# Shaping a minibinder for flavodoxin

A tryptophan on a loop of bacterial flavodoxin, a small electron carrier, offers a broad aromatic surface in a site otherwise rich in acidic side chains.

Target sequence: MKQIGIFFGSSTGDTEKVATLIRDKIGTDMAAIHDIYESCVDDLGQYPILILGISTWGLGEMQEDWYQFLPRFRSVDFTGKKVALYGVGDQESYPDTFADGLGLLYDQLHKNNCKPVGKWPVDGYQFQHSRAERNGQFVGLVLDERNQPELTAERINTWLNSLGF

Starting binder, 82 residues long: STKSPLDQFIRVVLRALYMYRQVATPEELAGIDAALARAYEFFEKRRRGESLSDDEKQELVDAYDEAVRRLAERGLPPFEGG

The two are predicted to dock like this:
Amino acid sequence: MKQIGIFFGSSTGDTEKVATLIRDKIGTDMAAIHDIYESCVDDLGQYPILILGISTWGLGEMQEDWYQFLPRFRSVDFTGKKVALYGVGDQESYPDTFADGLGLLYDQLHKNNCKPVGKWPVDGYQFQHSRAERNGQFVGLVLDERNQPELTAERINTWLNSLGF
Amino acid sequence: STKSPLDQFIRVVLRALYMYRQVATPEELAGIDAALARAYEFFEKRRRGESLSDDEKQELVDAYDEAVRRLAERGLPPFEGG
């Protein structure tokens, strides 16, 4: 049984590509990828470790597949699970809503009595406001495939090492 | 990607309409909300595994083209990363 479930919500592929990079770094014998669009509650329930990935859509909106999953997400029991989050955004085009989808997913997890691990420093990003920021740290890993794609591999590696993977 | 081009496009249209709605004039809101309602109907048809007709696909294209044009008039790109 794989120990890590990676669940992504992706509209045009960037968040999915990141999920693939994370799985490959962890190892395919340890981690499986799921598109939240095709997922059910039982899929989330089978893993002791969850990595949840989301992009931001509209001006600060949650990615559509995650949004459609929310009614079922509220029934997920996170007791005993380790949950880490990543978000994909575009800091140059959307500096006032940068990675807001990540922040919205984080808030939903708090409603489920879950406190995700894997905070990430805001250093190295240029933005005005993000719902994913708490006291100078992002609530999860933040990636920018449009403006900083060359940093993605290093950021993933550093983040996963900090989580013990 | 695991999603078909049509399924990706529906999500792209929904994003464009939501962005347009956030910067819309009061006169534009009714048309945007009607287009959103139709796009969600198509989203649900696809979730059930159903095909869209050529007319239904054209509705998506028309909604996208309108939203992108209005966003461009306001200096906004149609996408964030995703």
């Amino acid at each position: 049984m794989k120990q890590i479930g990676i669940f992504f919500g992706s509209s045009t592929g960037d968040t999915e590509k990141v999920a693939t990079l994370i799985r490959d770094k962890i190892g395919t014998d340890m981690a499986a990828i799921h598109d939240i669009y095709e997922s059910c509650v039982d899929d989330l329930g089978q893993y002791p470790i969850l990595i949840l990935g989301i992009s931001t859509w509209g001006l600060g909106e949650m990615q559509e597949d995650w949004y459609q999953f929310l009614p079922r997400f509220r029934s997920v029991d996170f007791t005993g699970k380790k949950v880490a989050l990543y978000g994909v955004g575009d800091q140059e085009s959307y500096p006032d809503t940068f990675a807001d989808g990540l922040g919205l997913l984080y808030d939903q997890l708090h409603k489920n009595n879950c406190k995700p691990v894997g905070k990430w420093p805001v250093d190295g990003y240029q933005f005005q406001h993000s719902r994913a920021e708490r006291n100078g740290q992002f609530v999860g890993l933040v990636l920018d495939e449009r403006n900083q794609p060359e940093l993605t591999a290093e950021r993933i590696n550093t983040w996963l090492n900090s989580l013990g993977f | 990607s695991t999603k078909s081009p049509l399924d990706q496009f529906i999500r792209v249209v929904l994003r464009a309409l939501y962005m347009y709605r956030q910067v819309a004039t009061p006169e534009e809101l009714a048309g945007i909300d009607a287009a959103l309602a139709r796009a969600y109907e198509f989203f649900e048809k696809r979730r059930r595994g159903e095909s869209l007709s050529d007319d239904e696909k054209q509705e998506l294209v028309d909604a996208y083209d309108e939203a992108v044009r209005r966003l461009a008039e306001r200096g906004l790109p149609p996408f964030e990363g995703g």

Every structure and outcome here reflects a computed picture of the interface, with nothing measured at the bench. Each variant is made from and compared with the working design, the best so far.

## Tyr18Arg and Glu80Thr

What do Tyr18Arg and Glu80Thr do together? The variant is superior by the score, and both are kept. In the binder's first helix, Tyr18 only grazes target Glu64, whereas arginine forms salt bridges with Glu61 and Glu64. In the binder's tail, Thr80 stays against target Tyr94 and trades Thr56 for Asp90. Both substitutions make the binder less negative, which plausibly suits this site, but neither can be credited alone.

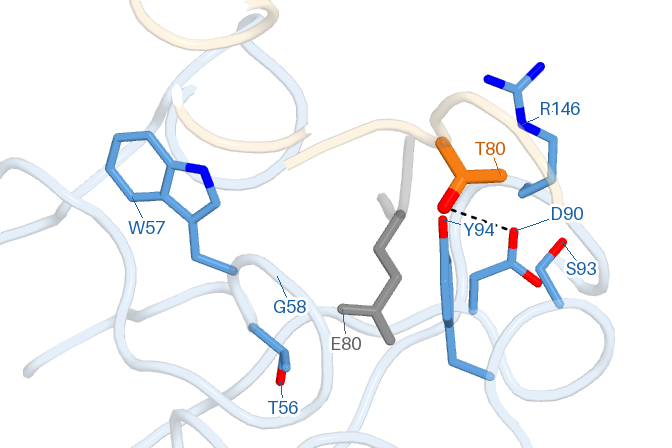
Glu80Thr, with the old side chain gray, the new one orange, and target residues including Thr56, Asp90 and Tyr94 blue. In every panel, a dashed line is a polar contact in that particular model; only those that persist from model to model count as bonds in the text.

## Gln22Met and Phe79Tyr

How do Gln22Met and Phe79Tyr fare? The pair is inferior by the score and is dropped. Binder Gln22 hydrogen-bonds to the backbone of target Leu59, while Phe79, in the tail, brushes target Tyr94. Methionine cannot replace that bond, but the variant has no reliable modelled placement, so the cause is uncertain.

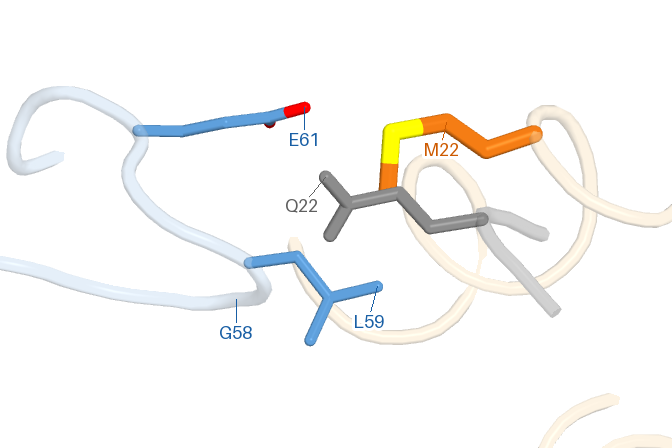
Gln22Met beside target Gly58, Leu59 and Glu61.

## Leu14Ile

What follows from Leu14Ile in the first helix? It is superior by the score and joins the working design. Leucine rests against target Trp57 and Glu64, while isoleucine merely skims Glu64. Nearby, binder Val12 now meets Trp57, and Arg11 shifts its packing from Trp57 to target Tyr37 and Asp65. The benefit may lie in this resettling of the helix.

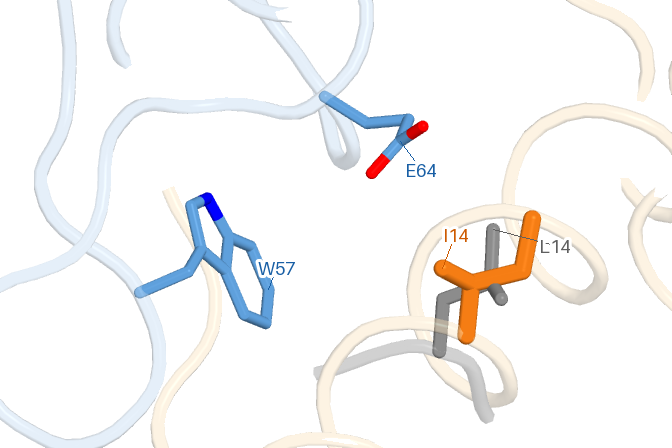
Leu14Ile near target Trp57 and Glu64.

## Phe79Pro

How does the tail respond to Phe79Pro? By the score this variant is far superior, so proline stays. Old and new residues both lie against target Trp57, and the contacts do not explain the gain. Proline restricts the backbone and may hold the tail in a useful shape.

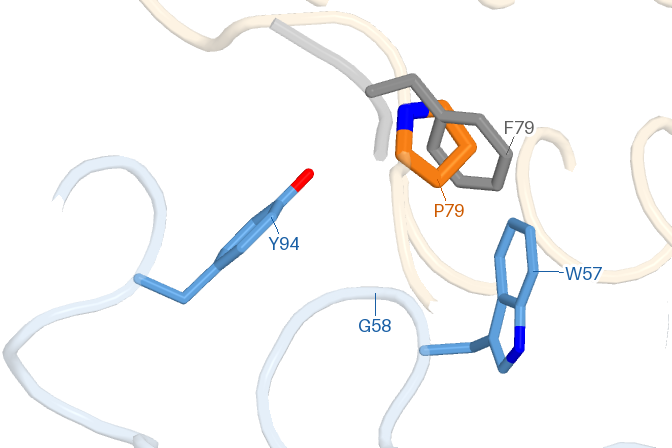
Phe79Pro with target Trp57, Gly58 and Tyr94.

## Arg47Met

What does Arg47Met do in the binder's second helix? It proves far inferior by the score, and arginine remains. Either side chain packs against target Tyr37, leaving no clear cause in the contacts. Losing a positive charge near an acidic target is one possibility.

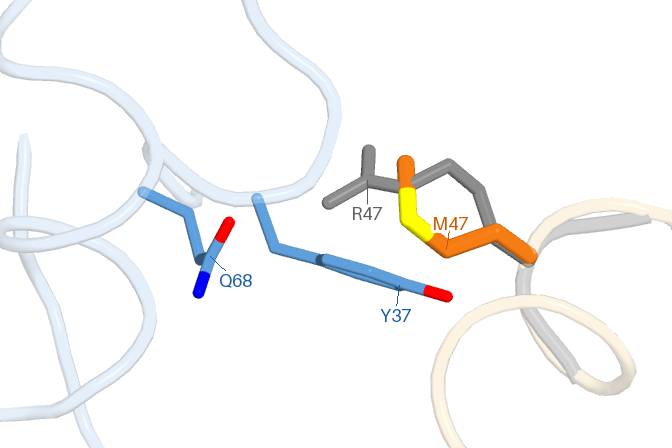
Arg47Met beside target Tyr37 and Gln68.

## Lys3Met, Arg11Asp and Thr80Gln

What comes of combining Lys3Met, Arg11Asp and Thr80Gln? The result is far inferior by the score and is set aside. In the working design, Lys3 forms salt bridges with target Asp35 and Asp65, Arg11 pairs with Asp65, and Thr80 hydrogen-bonds to target Asp90. The variant cannot be placed with confidence. Removing positive charges and adding an acid near Asp65 probably hurts, though the effects cannot be separated.

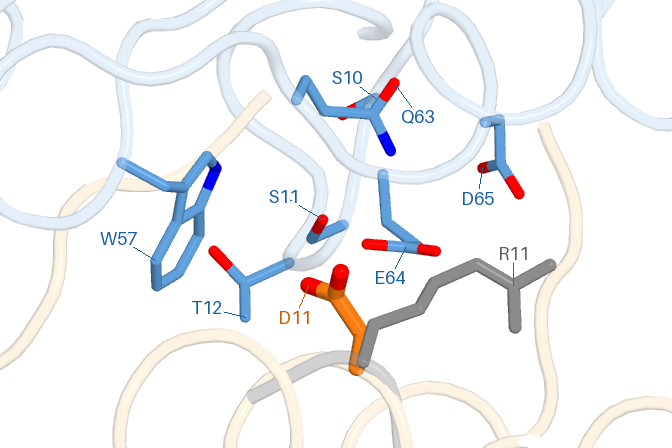
Arg11Asp, with the variant laid onto the earlier design's pose, near target Ser11, Glu64 and Asp65.

## Thr80Asn

Does Thr80Asn change the picture? The score is essentially unchanged, and threonine is retained. Asparagine preserves the hydrogen bond to target Asp90 and packs against it, although the backbone bond to target Tyr94 goes. Either small polar side chain seems adequate.

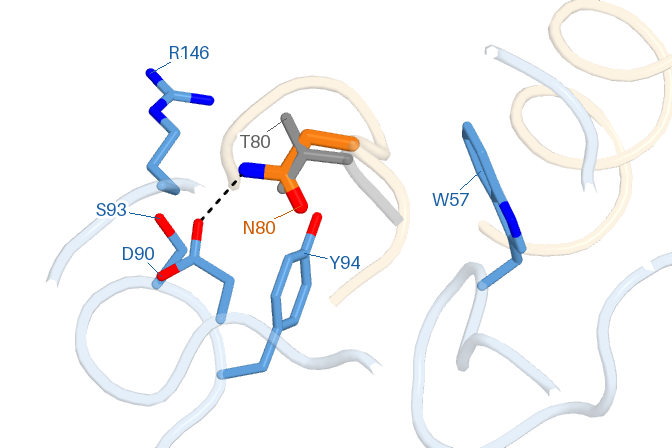
Thr80Asn among target Asp90, Ser93 and Tyr94.

## Arg11Lys, Arg15Gly and Tyr40Phe

Where do Arg11Lys, Arg15Gly and Tyr40Phe leave the design? It becomes far inferior by the score, so none is kept. Lys11 maintains the salt bridge to target Asp65. Gly15 gives up arginine's salt bridges to target Glu61 and Glu64, its bond to the Met62 backbone and most of its contact with Trp57. In the second helix, Phe40 lacks the hydroxyl that bonded to Glu64. These losses may all contribute, as may glycine's tendency to loosen a helix.

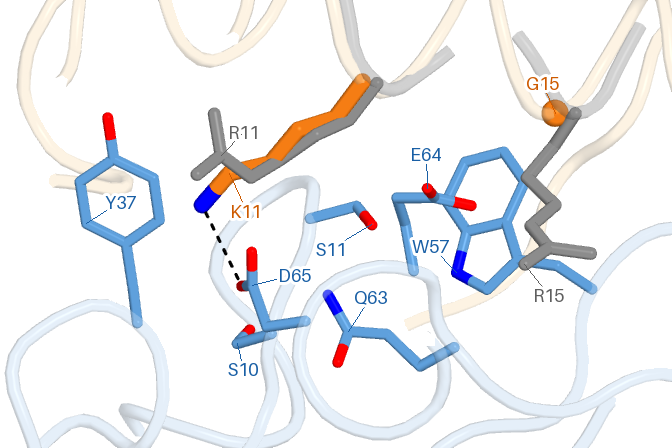
Arg11Lys and Arg15Gly facing target Tyr37, Trp57, Glu64 and Asp65.

## Lys3Tyr

What happens with Lys3Tyr in the binder's opening loop? This substitution is far inferior by the score and is discarded. Lysine bridges target Asp35 and Asp65, bonds to the Ser10 backbone and lies against Tyr37. No dependable arrangement emerges with tyrosine, suggesting that the charge helps anchor the binder.

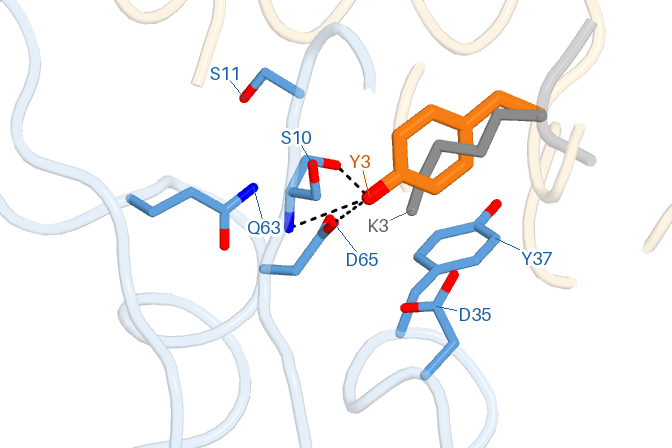
Lys3Tyr near target Ser10, Asp35, Tyr37 and Asp65.

## Ser1Met, Arg15Ala and Tyr40Arg

How do Ser1Met, Arg15Ala and Tyr40Arg perform? Together they are superior by the score, and all are carried forward. Met1 packs against target Glu16, which serine hardly reached, and Arg40 turns the hydrogen bond with target Glu64 into a salt bridge. Ala15 loses arginine's polar contacts but stays against target Trp57, while binder Arg18 picks up Glu64 and the target Met62 backbone. Arg15 is thus dispensable in this setting, though no single substitution can claim the gain.

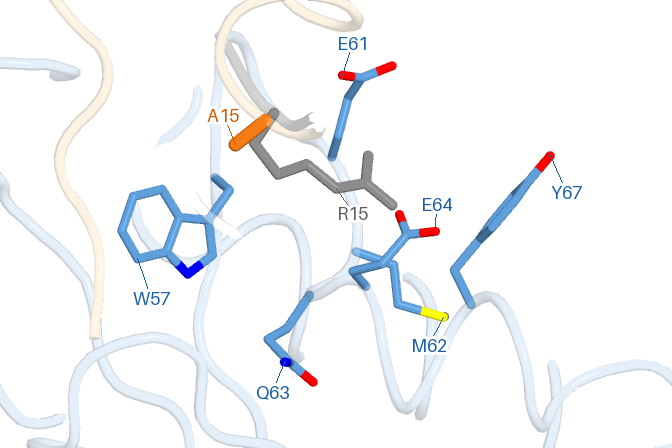
Arg15Ala beside target Trp57, Glu61, Met62 and Glu64.

## Gly82Thr

What is the effect of Gly82Thr at the binder's C-terminus? The variant is far inferior by the score, so glycine stays. The Gly82 backbone hydrogen-bonds to target Ser10 and to the main chain of Gly13, Asp14 and Thr15. Threonine reaches target Val88 but retains only Thr15 of those partners, and binder Thr80 loses its bond to target Asp90. A side chain apparently spoils the close fit in this loop.

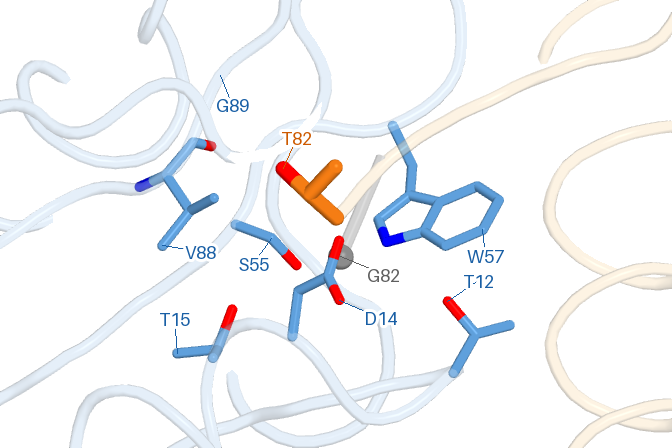
Gly82Thr among target Asp14, Thr15 and Val88.

## Lys3Tyr with Met1, Ala15 and Arg40 present

How does Lys3Tyr fare in the updated working design? It is inferior by the score, and lysine is again retained. This time tyrosine has a modelled position, hydrogen-bonding to target Asp35 and packing against Asp35 and Tyr37. Lysine's salt bridges and its bond to target Ser10 disappear, which again points to the value of its charged tip.

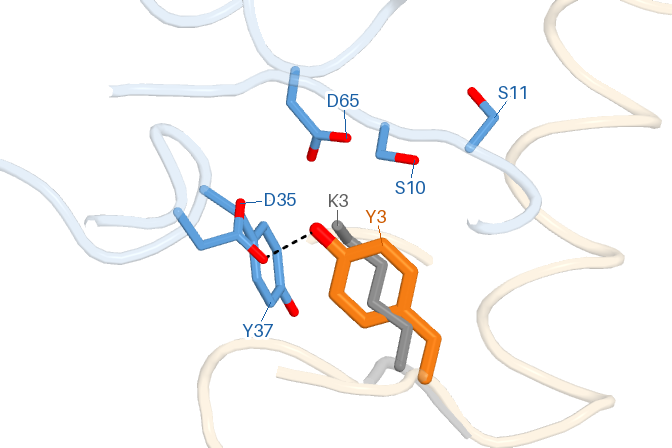
Lys3Tyr with target Asp35, Tyr37 and Asp65.

## Thr2Asp and Gly81Tyr

What do Thr2Asp and Gly81Tyr bring? They make a variant far inferior by the score, and neither is adopted. Binder position 2 loses its backbone bond to target Glu16 and sets a negative charge beside it. Tyr81 brushes the target around Trp57 and Asp90 without packing firmly, and binder Gly82 loses its main-chain bonds to target Gly13, Asp14 and Thr15. Repulsion, crowding of the tail or both could be responsible.

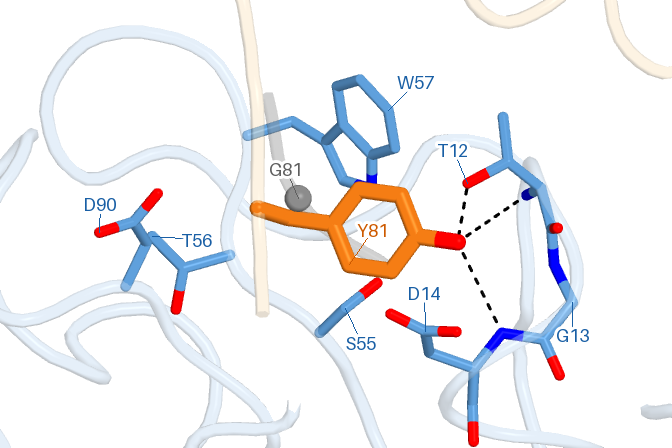
Gly81Tyr near target Asp14, Thr56, Trp57 and Asp90.

## Pro79Asp

How does Pro79Asp compare? By the score it is far inferior, leaving proline in place. Aspartate still meets target Trp57 and adds a hydrogen bond to the Gly58 backbone, but binder Thr80 and Gly82 lose their bonds to target Asp90 and Ser10, respectively. This fits the idea that proline organizes the tail, and the added negative charge may also hurt.

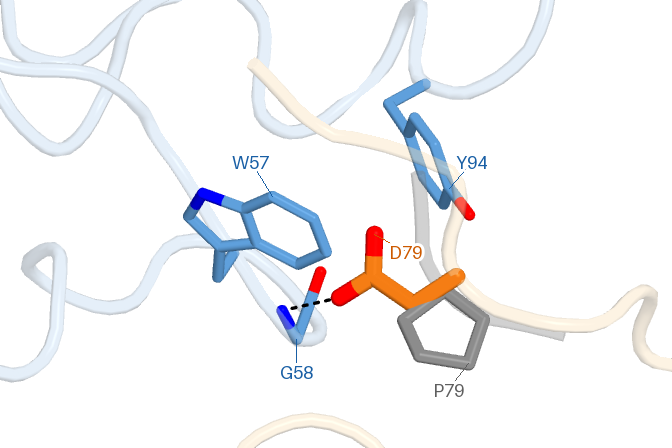
Pro79Asp beside target Trp57, Gly58 and Tyr94.

## Arg46Leu

What results from Arg46Leu in the second helix? The designs are about level by the score, and arginine stays. Both residues make only glancing contact with target Tyr37, so the position appears peripheral, even though binder Arg47 loses a backbone hydrogen bond to Tyr37.

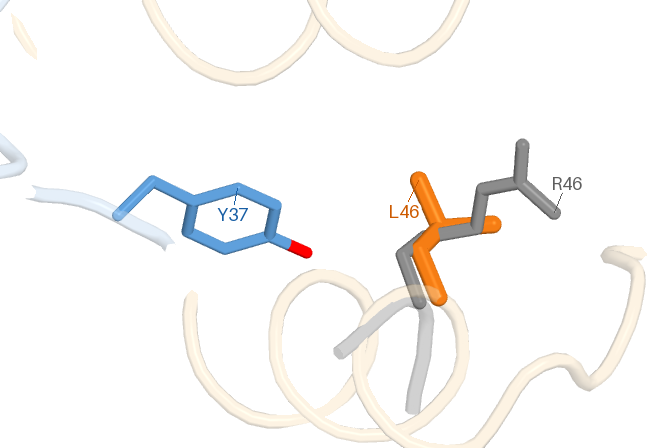
Arg46Leu next to target Tyr37.

## What flavodoxin wants from a binder

The best design carries Ser1Met, Leu14Ile, Arg15Ala, Tyr18Arg, Tyr40Arg, Phe79Pro and Glu80Thr. It is far superior to the start by the score, and its interface is predicted with confidence.

Its sequence: MTKSPLDQFIRVVIAALRMYRQVATPEELAGIDAALARAREFFEKRRRGESLSDDEKQELVDAYDEAVRRLAERGLPPPTGG

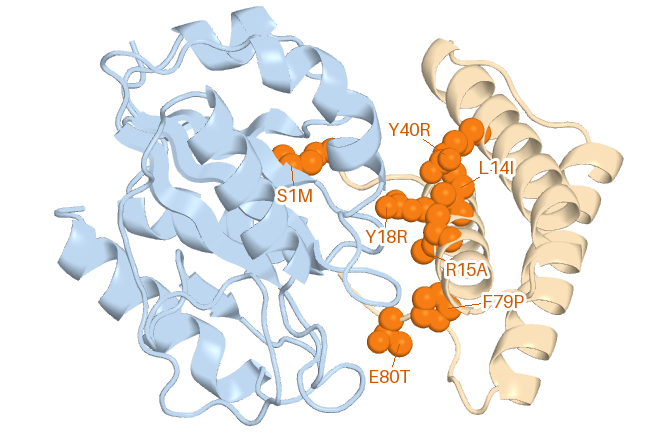
The whole final complex, with the target pale blue, the binder pale orange and side chains that differ from the start as orange spheres.

The predictions favor positive side chains facing the target's acids: binder Lys3 at Asp35 and Asp65, Arg11 at Asp65, Arg18 at Glu61 and Glu64, and Arg40 at Glu64. Of these, only Lys3 is tested alone. Arginine is also preferred to methionine at binder position 47. Target Trp57 is covered by compact nonpolar residues, the binder's Val12, Ala15 and Pro79. Nearby, isoleucine is favored over leucine at binder position 14, and Gln22 bonds to the target backbone.

In the tail, the predictions favor proline at 79, a small polar residue at 80 to meet target Asp90, and glycines at 81 and 82 that appear to let the backbone nestle into the target's loop. They disfavor side chains on that tip, removal of the charge at 3 or 47, and variants that bring new acids to this already acidic surface.